Client: The target is a bacterial DUF2188 domain-containing protein: MVSDAVELFVLRNGDRWTVMSDGIVRGRFDYKIDAEEAAIRMAKGARAKGRPSGVMSPDGGSQMRQVWPN

My starting antibody Fv is: VH: QVQLQESGPGLVKPSETLSLTCAVSGYSISRLLFSGWIRQPPGKGLEWIGSILLTGSTYYNPSLKSRVTISVDTSKNQFSLKLSSVTAADTAVYYCAGQGLDNPFVINWGQGTLVTVSS VL: QSVLTQPPSVSAAPGQKVTISCSGSSSNIGRLVISWYQQLPGTAPKLLIYDNNKRPSGIPDRFSGSKSGTSATLGITGLQTGDEADYYCGTLNLIKPGVFGGGTKLEIK

Predicted structure:
């Protein structure tokens, strides 16, 4: 039985960007916007399966913000 | 540079609650993706206890069941562990650990603190 | 209840090389991000390798990491008596048990 939220994090790793969920790398991207789009697609997929989800991404380098749902 | 330091009593009586605090310095706790606790019984391996995420979500090792509570105090830049109903099997070195947003593939560790459960 | 399996001990002479393996309970280790830690007696684990094969600043290149197929490997060349320690592999999956291997004691003889 699955009841846990799917929490996706867009994280900088050097010059690249990583989508991470549950401590697992879900994808690596050259650009932040591509990582965000992929994470949002994954979050939407989780919601279609009945799991709560959201995407956190850095805000200009000062803090993490929920970028989806907005 | 993330720096972590455990504090709390080194001796706890059986059936009581083990309570530890991890002070975070050189870094805001609000920038830790994961803040967690790991323990190591003398002469044995590393055992993950639990973690609290940046979002407030908590995850606990099922082997410890509902005995574990991890919480964050952002105003003090600290997070804590409470482990209830301890026995001699809970004697271990306890480490706090944190995973910063700036280097998310690195887990930063405290120095560890020995907690002995004995009467 | 470790998901990651390591040999309990390995030994080698000074100047030689050694490898320490870390294998998953299934062929699924390829999805995990593997780190390696050195634990000298009485100290906290020290990061040697992160993101499968990267060295933090200050770790000499005689320490190396790799991951292929169903296992990850820590390699140590030019062994020194100060390398005698316990070595752990671990993952970033700090939301469930099985984050760490059981540890490998390296003996320098």
């Amino acid at each position: 039985m699955v009841s846990d939220a799917v929490e996706l994090f867009v994280l900088r790793n050097g010059d690249r960007w990583t989508v991470m969920s549950d401590g697992i790398v879900r994808g690596r991207f050259d650009y932040k916007i591509d990582a965000e789009e992929a994470a949002i697609r994954m979050a939407k997929g989780a919601r279609a399966k009945g799991r709560p989800s959201g995407v956190m991404s850095p805000d200009g380098g000062s803090q993490m913000r929920q970028v989806w749902p907005n | 540079q993330v720096q972590l330091q455990e504090s709390g009593p080194g001796l706890v009586k059986p059936s009581e609650t083990l309570s530890l605090t991890c002070a975070v310095s050189g870094y805001s706790i609000s920038r830790l993706l994961f803040s967690g606790w790991i323990r190591q019984p003398p002469g044995k391996g590393l055992e993950w206890i639990g973690s609290i995420l940046l979002t407030g979500s908590t995850y606990y090792n099922p082997s410890l069941k509902s005995r574990v509570t991890i919480s964050v105090d952002t105003s003090k830049n600290q997070f804590s562990l409470k482990l209830s109903s301890v026995t001699a099997a809970d004697t271990a070195v306890y480490y706090c650990a944190g995973q910063g947003l700036d280097n998310p593939f690195v887990i930063n560790w405290g120095q560890g603190t020995l907690v002995t459960v004995s009467s | 209840q470790s998901v990651l399996t390591q040999p309990p001990s390995v030994s080698a002479a000074p100047g030689q090389k050694v490898t320490i393996s870390c294998s998953g309970s299934s062929s699924n280790i390829g999805r995990l991000v593997i780190s390696w830690y050195q634990q000298l007696p009485g100290t906290a684990p020290k990061l040697l390798i992160y993101d499968n094969n990267k060295r933090p600043s200050g770790i000499p290149d005689r320490f190396s990491g790799s991951k292929s197929g169903t296992s990850a490997t820590l390699g140590i060349t030019g062994l020194q008596t100060g390398d005698e320690a316990d070595y752990y592999c671990g993952t970033l999956n700090l939301i469930k048990p099985g984050v760490f291997g059981g540890g490998t004691k390296l003996e320098i003889k």

How does it sit?

Consultant: Numbering sequentially along each chain, heavy Leu33 and Leu53 lie on target Phe9, while heavy Thr55, Ser57 and Tyr59 hydrogen-bond to target Glu7. Heavy Phe105 covers target Met20 and Val25, and light Asp51 forms a salt bridge with target Arg28. Every structure and outcome here is a model's prediction, untested by experiment.

Client: Heavy Leu33 rests on target Phe9. Does swapping Leu33 to His leave affinity intact?

Consultant: Yes, predicted affinity is about the same. Histidine also lies against Phe9, apparently an even trade, so the starting sequence remains the working design.

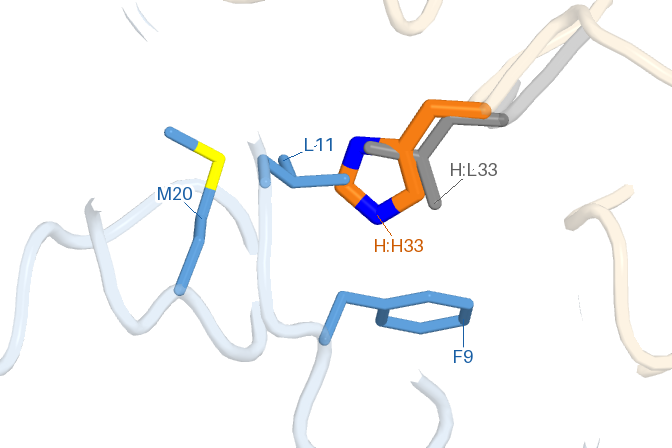
Heavy Leu33 to His near target Phe9, Leu11 and Met20, with the old side chain gray, the new one orange and the target blue. Each close-up shows one of several predicted models, with close polar atoms joined by dashes; the text goes by what most predictions agree on, which may be fewer bonds.

Client: Heavy Leu101 touches target Met64, and light Leu32 has no steady contact. True or false: a variant with heavy Leu101 to Val and light Leu32 to Phe would outperform the working design.

Consultant: True, it is predicted to, and both swaps carry forward. Val101 touches target Leu11 as well as Met64, and Phe32 reaches target Gly23 and Ile24. Broader nonpolar contact may help, though neither swap can be credited alone.

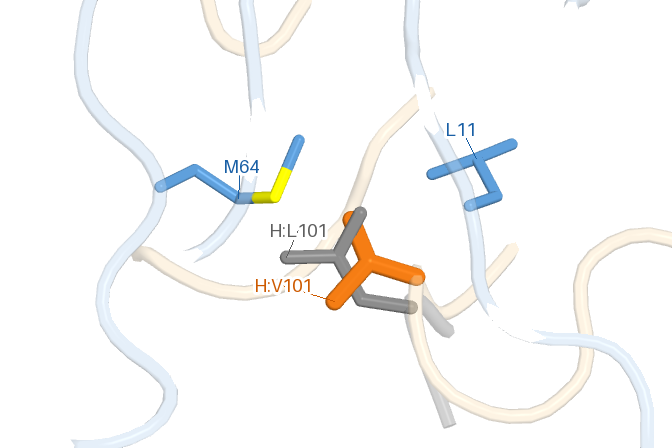
Heavy Leu101 to Val beside target Leu11 and Met64.

Client: Heavy Leu33 and Leu53 touch target Phe9, and heavy Val101 touches target Leu11 and Met64. Characterise the effect of Leu33 to Phe, Leu53 to Ser and Val101 to Tyr.

Consultant: Favourable: modelled binding improves, and all three stay. Phe33 spans target Phe9, Leu11 and Met20, and Ser53 hydrogen-bonds to target Glu7. Tyr101 lies against target Pro58 and Met64, bonds to the backbone of target Gly61, and pairs backbones with target Arg12. Together they plausibly cover more hydrophobic surface while satisfying polar groups around it.

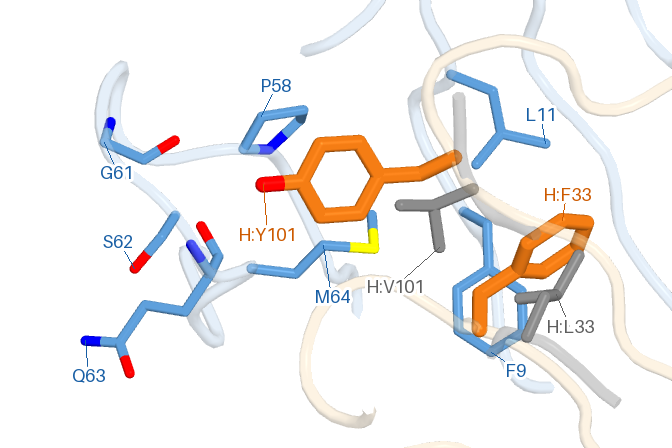
Heavy Val101 to Tyr and Leu33 to Phe amid target Phe9, Leu11, Pro58, Gly61 and Met64.

Client: Besides Tyr101's contacts, heavy Phe105 touches target Asn13, Met20, Val25 and Arg28, and light Asp51 pairs with that arginine. Do heavy Tyr101 to Asp, heavy Phe105 to Tyr and light Asp51 to Tyr leave affinity intact?

Consultant: No, predicted affinity drops sharply, and the swaps are discarded. No reliable pose emerges. Putting charge on a nonpolar patch or giving up the salt bridge could each hurt.

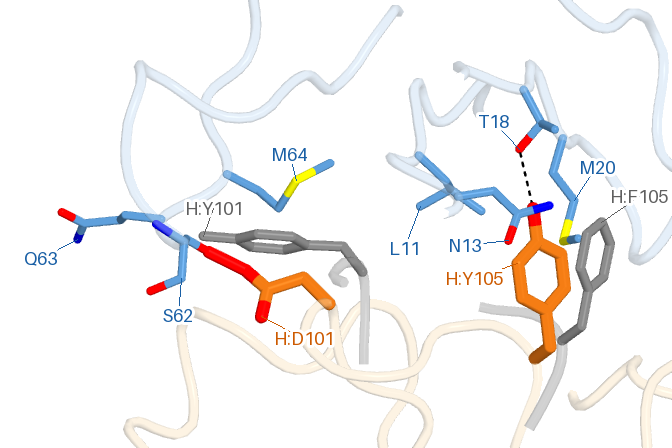
Heavy Phe105 to Tyr and Tyr101 to Asp near target Leu11, Asn13, Met20 and Met64.

Client: Heavy Ser53 bonds to target Glu7, and heavy Tyr101 lies on target Pro58 and Met64. True or false: Ser53 to His with Tyr101 to Met would outperform the working design.

Consultant: False, it is expected to underperform badly and is dropped. Its placement is uncertain. Histidine may crowd Glu7, and methionine lacks tyrosine's ring and hydroxyl.

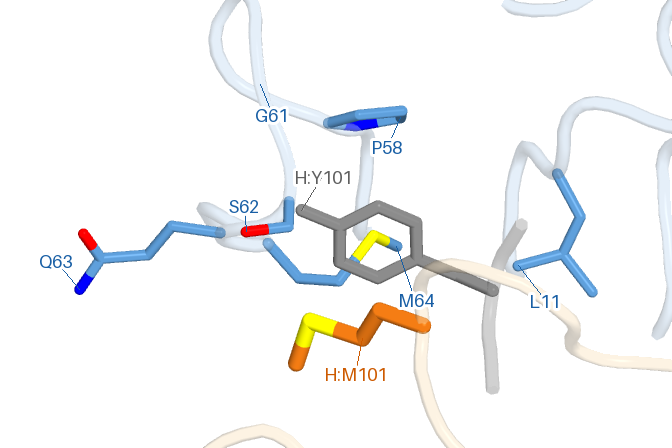
Heavy Tyr101 to Met near target Pro58, Gly61 and Met64.

Client: Characterise heavy Tyr101 to Phe alone, at the residue that bonds to target Arg12 and Gly61.

Consultant: Unfavourable: computed binding suffers, so tyrosine stays. Phenylalanine touches target Ser62, Gln63 and Met64, but loses both hydrogen bonds and the Pro58 contact. The hydroxyl probably helps position the ring.

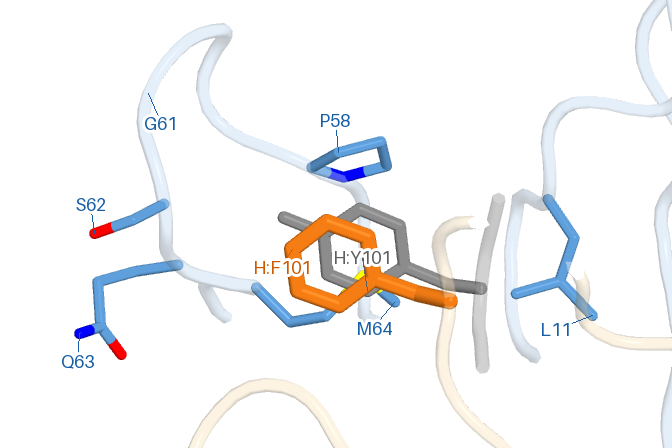
Heavy Tyr101 to Phe beside target Gly61, Ser62, Gln63 and Met64.

Client: Now combine heavy Tyr101 to Phe with heavy Ser53 to Ala, at target Glu7's hydrogen-bond partner. Is affinity intact?

Consultant: Yes, it is predicted to be roughly level, so the working design stands. Ala53 only grazes Glu7, while Phe101 touches target Pro58, Gln63 and Met64. Alanine seems to offset phenylalanine's cost, perhaps by letting the ring stay on Pro58, so neither hydroxyl looks indispensable.

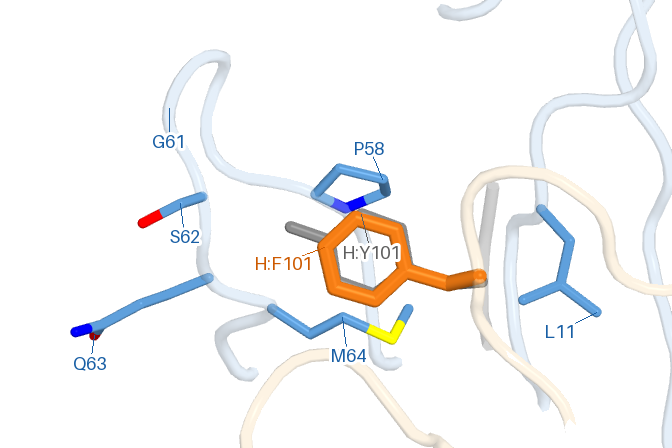
Heavy Tyr101 to Phe near target Pro58, Gln63 and Met64.

Client: Heavy Thr55 bonds to target Glu7 and touches target Met56, while heavy Gly100 has no steady contact. True or false: Thr55 to Pro with Gly100 to Tyr would outperform the working design.

Consultant: True in the predictions, and both are kept. Pro55 gives up the hydrogen bond but nestles against target Glu7, Phe9 and Met56. Tyr100 makes no lasting target contact. Either swap might steady its loop, since both restrict backbone motion.

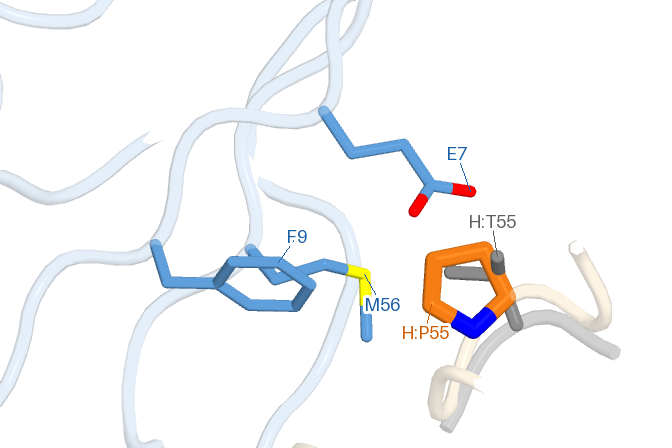
Heavy Thr55 to Pro beside target Glu7, Phe9 and Met56.

Client: Heavy Tyr101 still covers target Pro58 and Met64, light Asp51 pairs with target Arg28, and light Leu92 touches target Met20. Characterise Tyr101 to Ile, Asp51 to Arg and Leu92 to Ile together.

Consultant: Strongly unfavourable: predicted binding suffers, and none is kept. The model finds no convincing arrangement. Arg51 could repel Arg28, and position 101 loses its ring, but the causes cannot be separated.

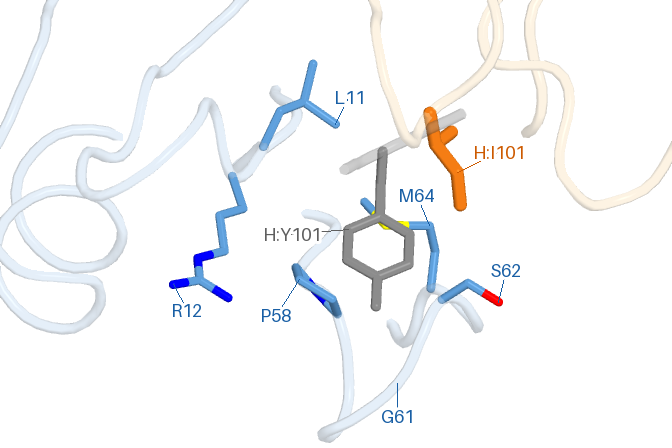
Heavy Tyr101 to Ile near target Arg12, Pro58, Gly61 and Met64.

Client: Heavy Ser57 bonds to target Glu7, heavy Phe105 covers target Asn13, Met20 and Val25, and light Asp51 pairs with target Arg28. Do Ser57 to Gly, Phe105 to His and Asp51 to Glu preserve affinity?

Consultant: No, expected affinity falls steeply, and the variant is set aside. It has no dependable pose. Glutamate keeps the charge but changes its reach, glycine removes a hydroxyl, and histidine may be too polar for Met20 and Val25.

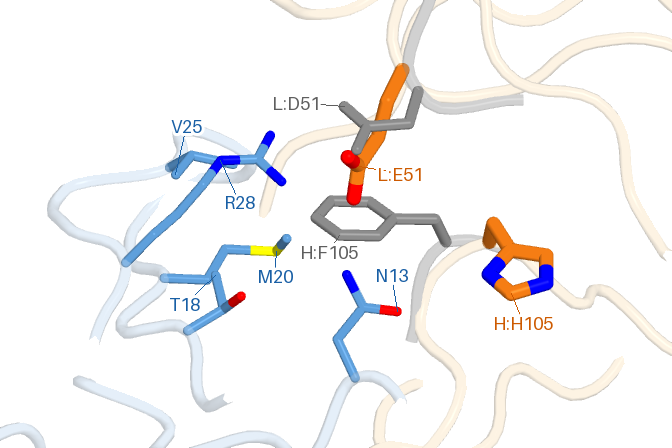
Heavy Phe105 to His and light Asp51 to Glu, overlaid on the earlier pose, near target Asn13, Met20, Val25 and Arg28.

Client: Heavy Phe33 spans target Phe9, Leu11 and Met20, and heavy Leu54 touches target Met56 and Met64. True or false: Phe33 to Tyr with Leu54 to Met would outperform the working design.

Consultant: False, it is predicted to do far worse, so both revert. Tyr33 loses Met20, and Met54 loses Met64. The added hydroxyl may fit poorly in this hydrophobic spot, or methionine may fill leucine's space less well.

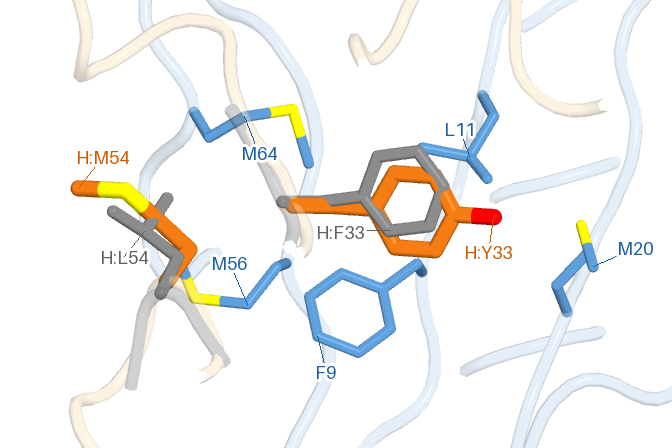
Heavy Phe33 to Tyr and Leu54 to Met near target Phe9, Leu11, Met20, Met56 and Met64.

Client: Heavy Arg31 leans on target Ser62. Characterise Arg31 to Gly.

Consultant: Favourable: modelled binding improves, and glycine is adopted. It only brushes target Ser62, Gln63 and Met64, and heavy Tyr59 loses its bond to target Glu7, so contacts don't explain the gain. Less bulk or freer backbone angles might.

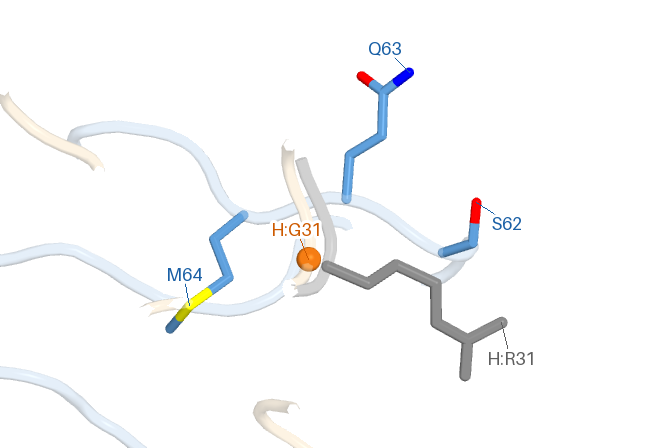
Heavy Arg31 to Gly beside target Ser62, Gln63 and Met64.

Client: Heavy Gly31 skims that loop, while heavy Tyr101 and Phe105 cover target Pro58 and Met20, respectively. Do Gly31 to Ala, Tyr101 to Asn and Phe105 to Ser leave affinity intact?

Consultant: No, computed affinity plunges, and the working design is unchanged. No trustworthy pose remains, perhaps because small polar residues cannot replace the rings.

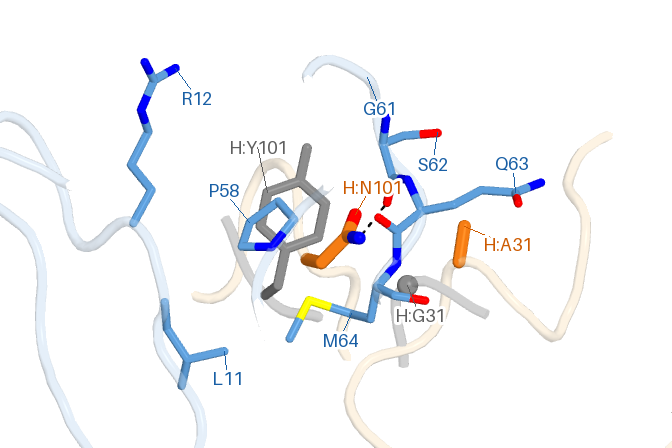
Heavy Tyr101 to Asn and Gly31 to Ala near target Pro58, Ser62, Gln63 and Met64.

Client: Heavy Phe34 touches target Phe9, and light Phe32 touches target Gly23 and Ile24. True or false: Phe34 to Leu with Phe32 to Gly would outperform the working design.

Consultant: False, the two are predicted to roughly tie, so the phenylalanines stay. Neither replacement holds a steady contact, suggesting these rings contribute little here.

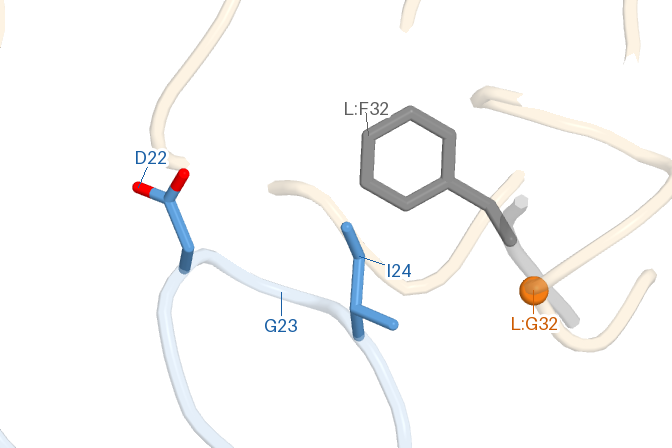
Light Phe32 to Gly beside target Asp22, Gly23 and Ile24.

Client: Heavy Ser28 grazes target Ser62 and Gln63, and heavy Leu54 touches target Met56 and Met64. Characterise Ser28 to Arg with Leu54 to Pro.

Consultant: Unfavourable: predicted binding suffers, and neither is retained. Arg28 finds no steady partner. Pro54 keeps both methionine contacts, but neighbouring Pro55 loses target Glu7 and Phe9, so consecutive prolines may distort the loop.

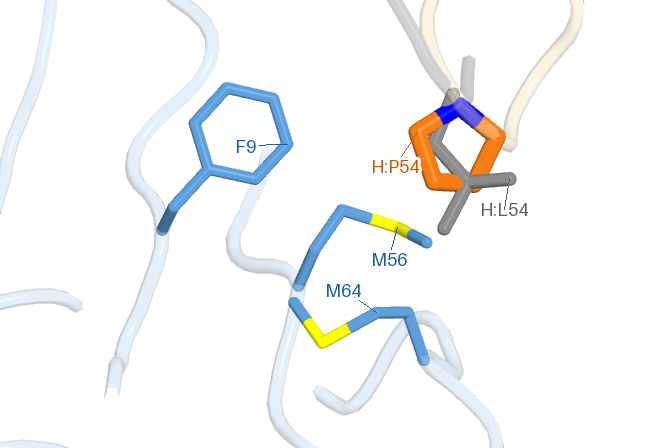
Heavy Leu54 to Pro near target Phe9, Met56 and Met64.

Client: Which design comes out best?

Consultant: The one combining heavy Gly31, Phe33, Ser53, Pro55, Tyr100 and Tyr101 with light Phe32. It is predicted to bind far better than the start, with a confidently modelled interface: VH: QVQLQESGPGLVKPSETLSLTCAVSGYSISGLFFSGWIRQPPGKGLEWIGSISLPGSTYYNPSLKSRVTISVDTSKNQFSLKLSSVTAADTAVYYCAGQYYDNPFVINWGQGTLVTVSS VL: QSVLTQPPSVSAAPGQKVTISCSGSSSNIGRFVISWYQQLPGTAPKLLIYDNNKRPSGIPDRFSGSKSGTSATLGITGLQTGDEADYYCGTLNLIKPGVFGGGTKLEIK

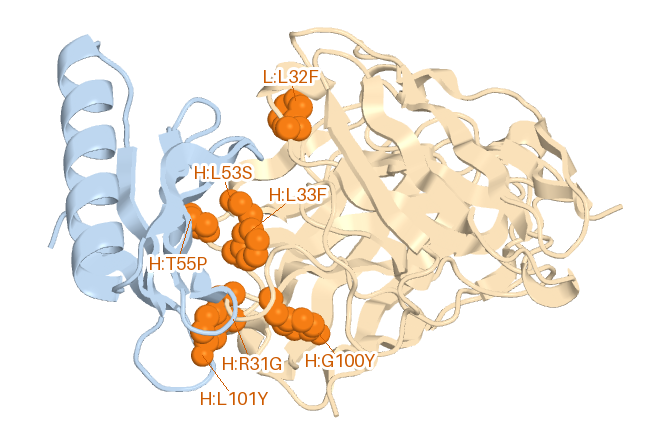
The whole final complex, target pale blue and binder pale orange, with side chains that differ from the start as orange spheres.

Client: What does this target want from a binder?

Consultant: The predictions favor hydrophobic cover for its strands: heavy Phe33 on target Phe9, Leu11 and Met20, heavy Phe105 on target Met20 and Val25, and heavy Leu54 and Pro55 around target Met56. At heavy 101 they favor an aromatic ring, preferably tyrosine, on target Pro58 and Met64. Around that core, they favor small residues at heavy 53 and 57 facing target Glu7, glycine at heavy 31, and acidic partners for the target's arginines, heavy Asp102 for Arg12 and light Asp51 for Arg28. Heavy 34 and light 32 appear forgiving.

They disfavor giving up the ring at heavy 101, adding polarity at heavy 105, altering light Asp51 or heavy Leu54, and tyrosine at heavy 33, though each of those warnings comes from swaps made in combination.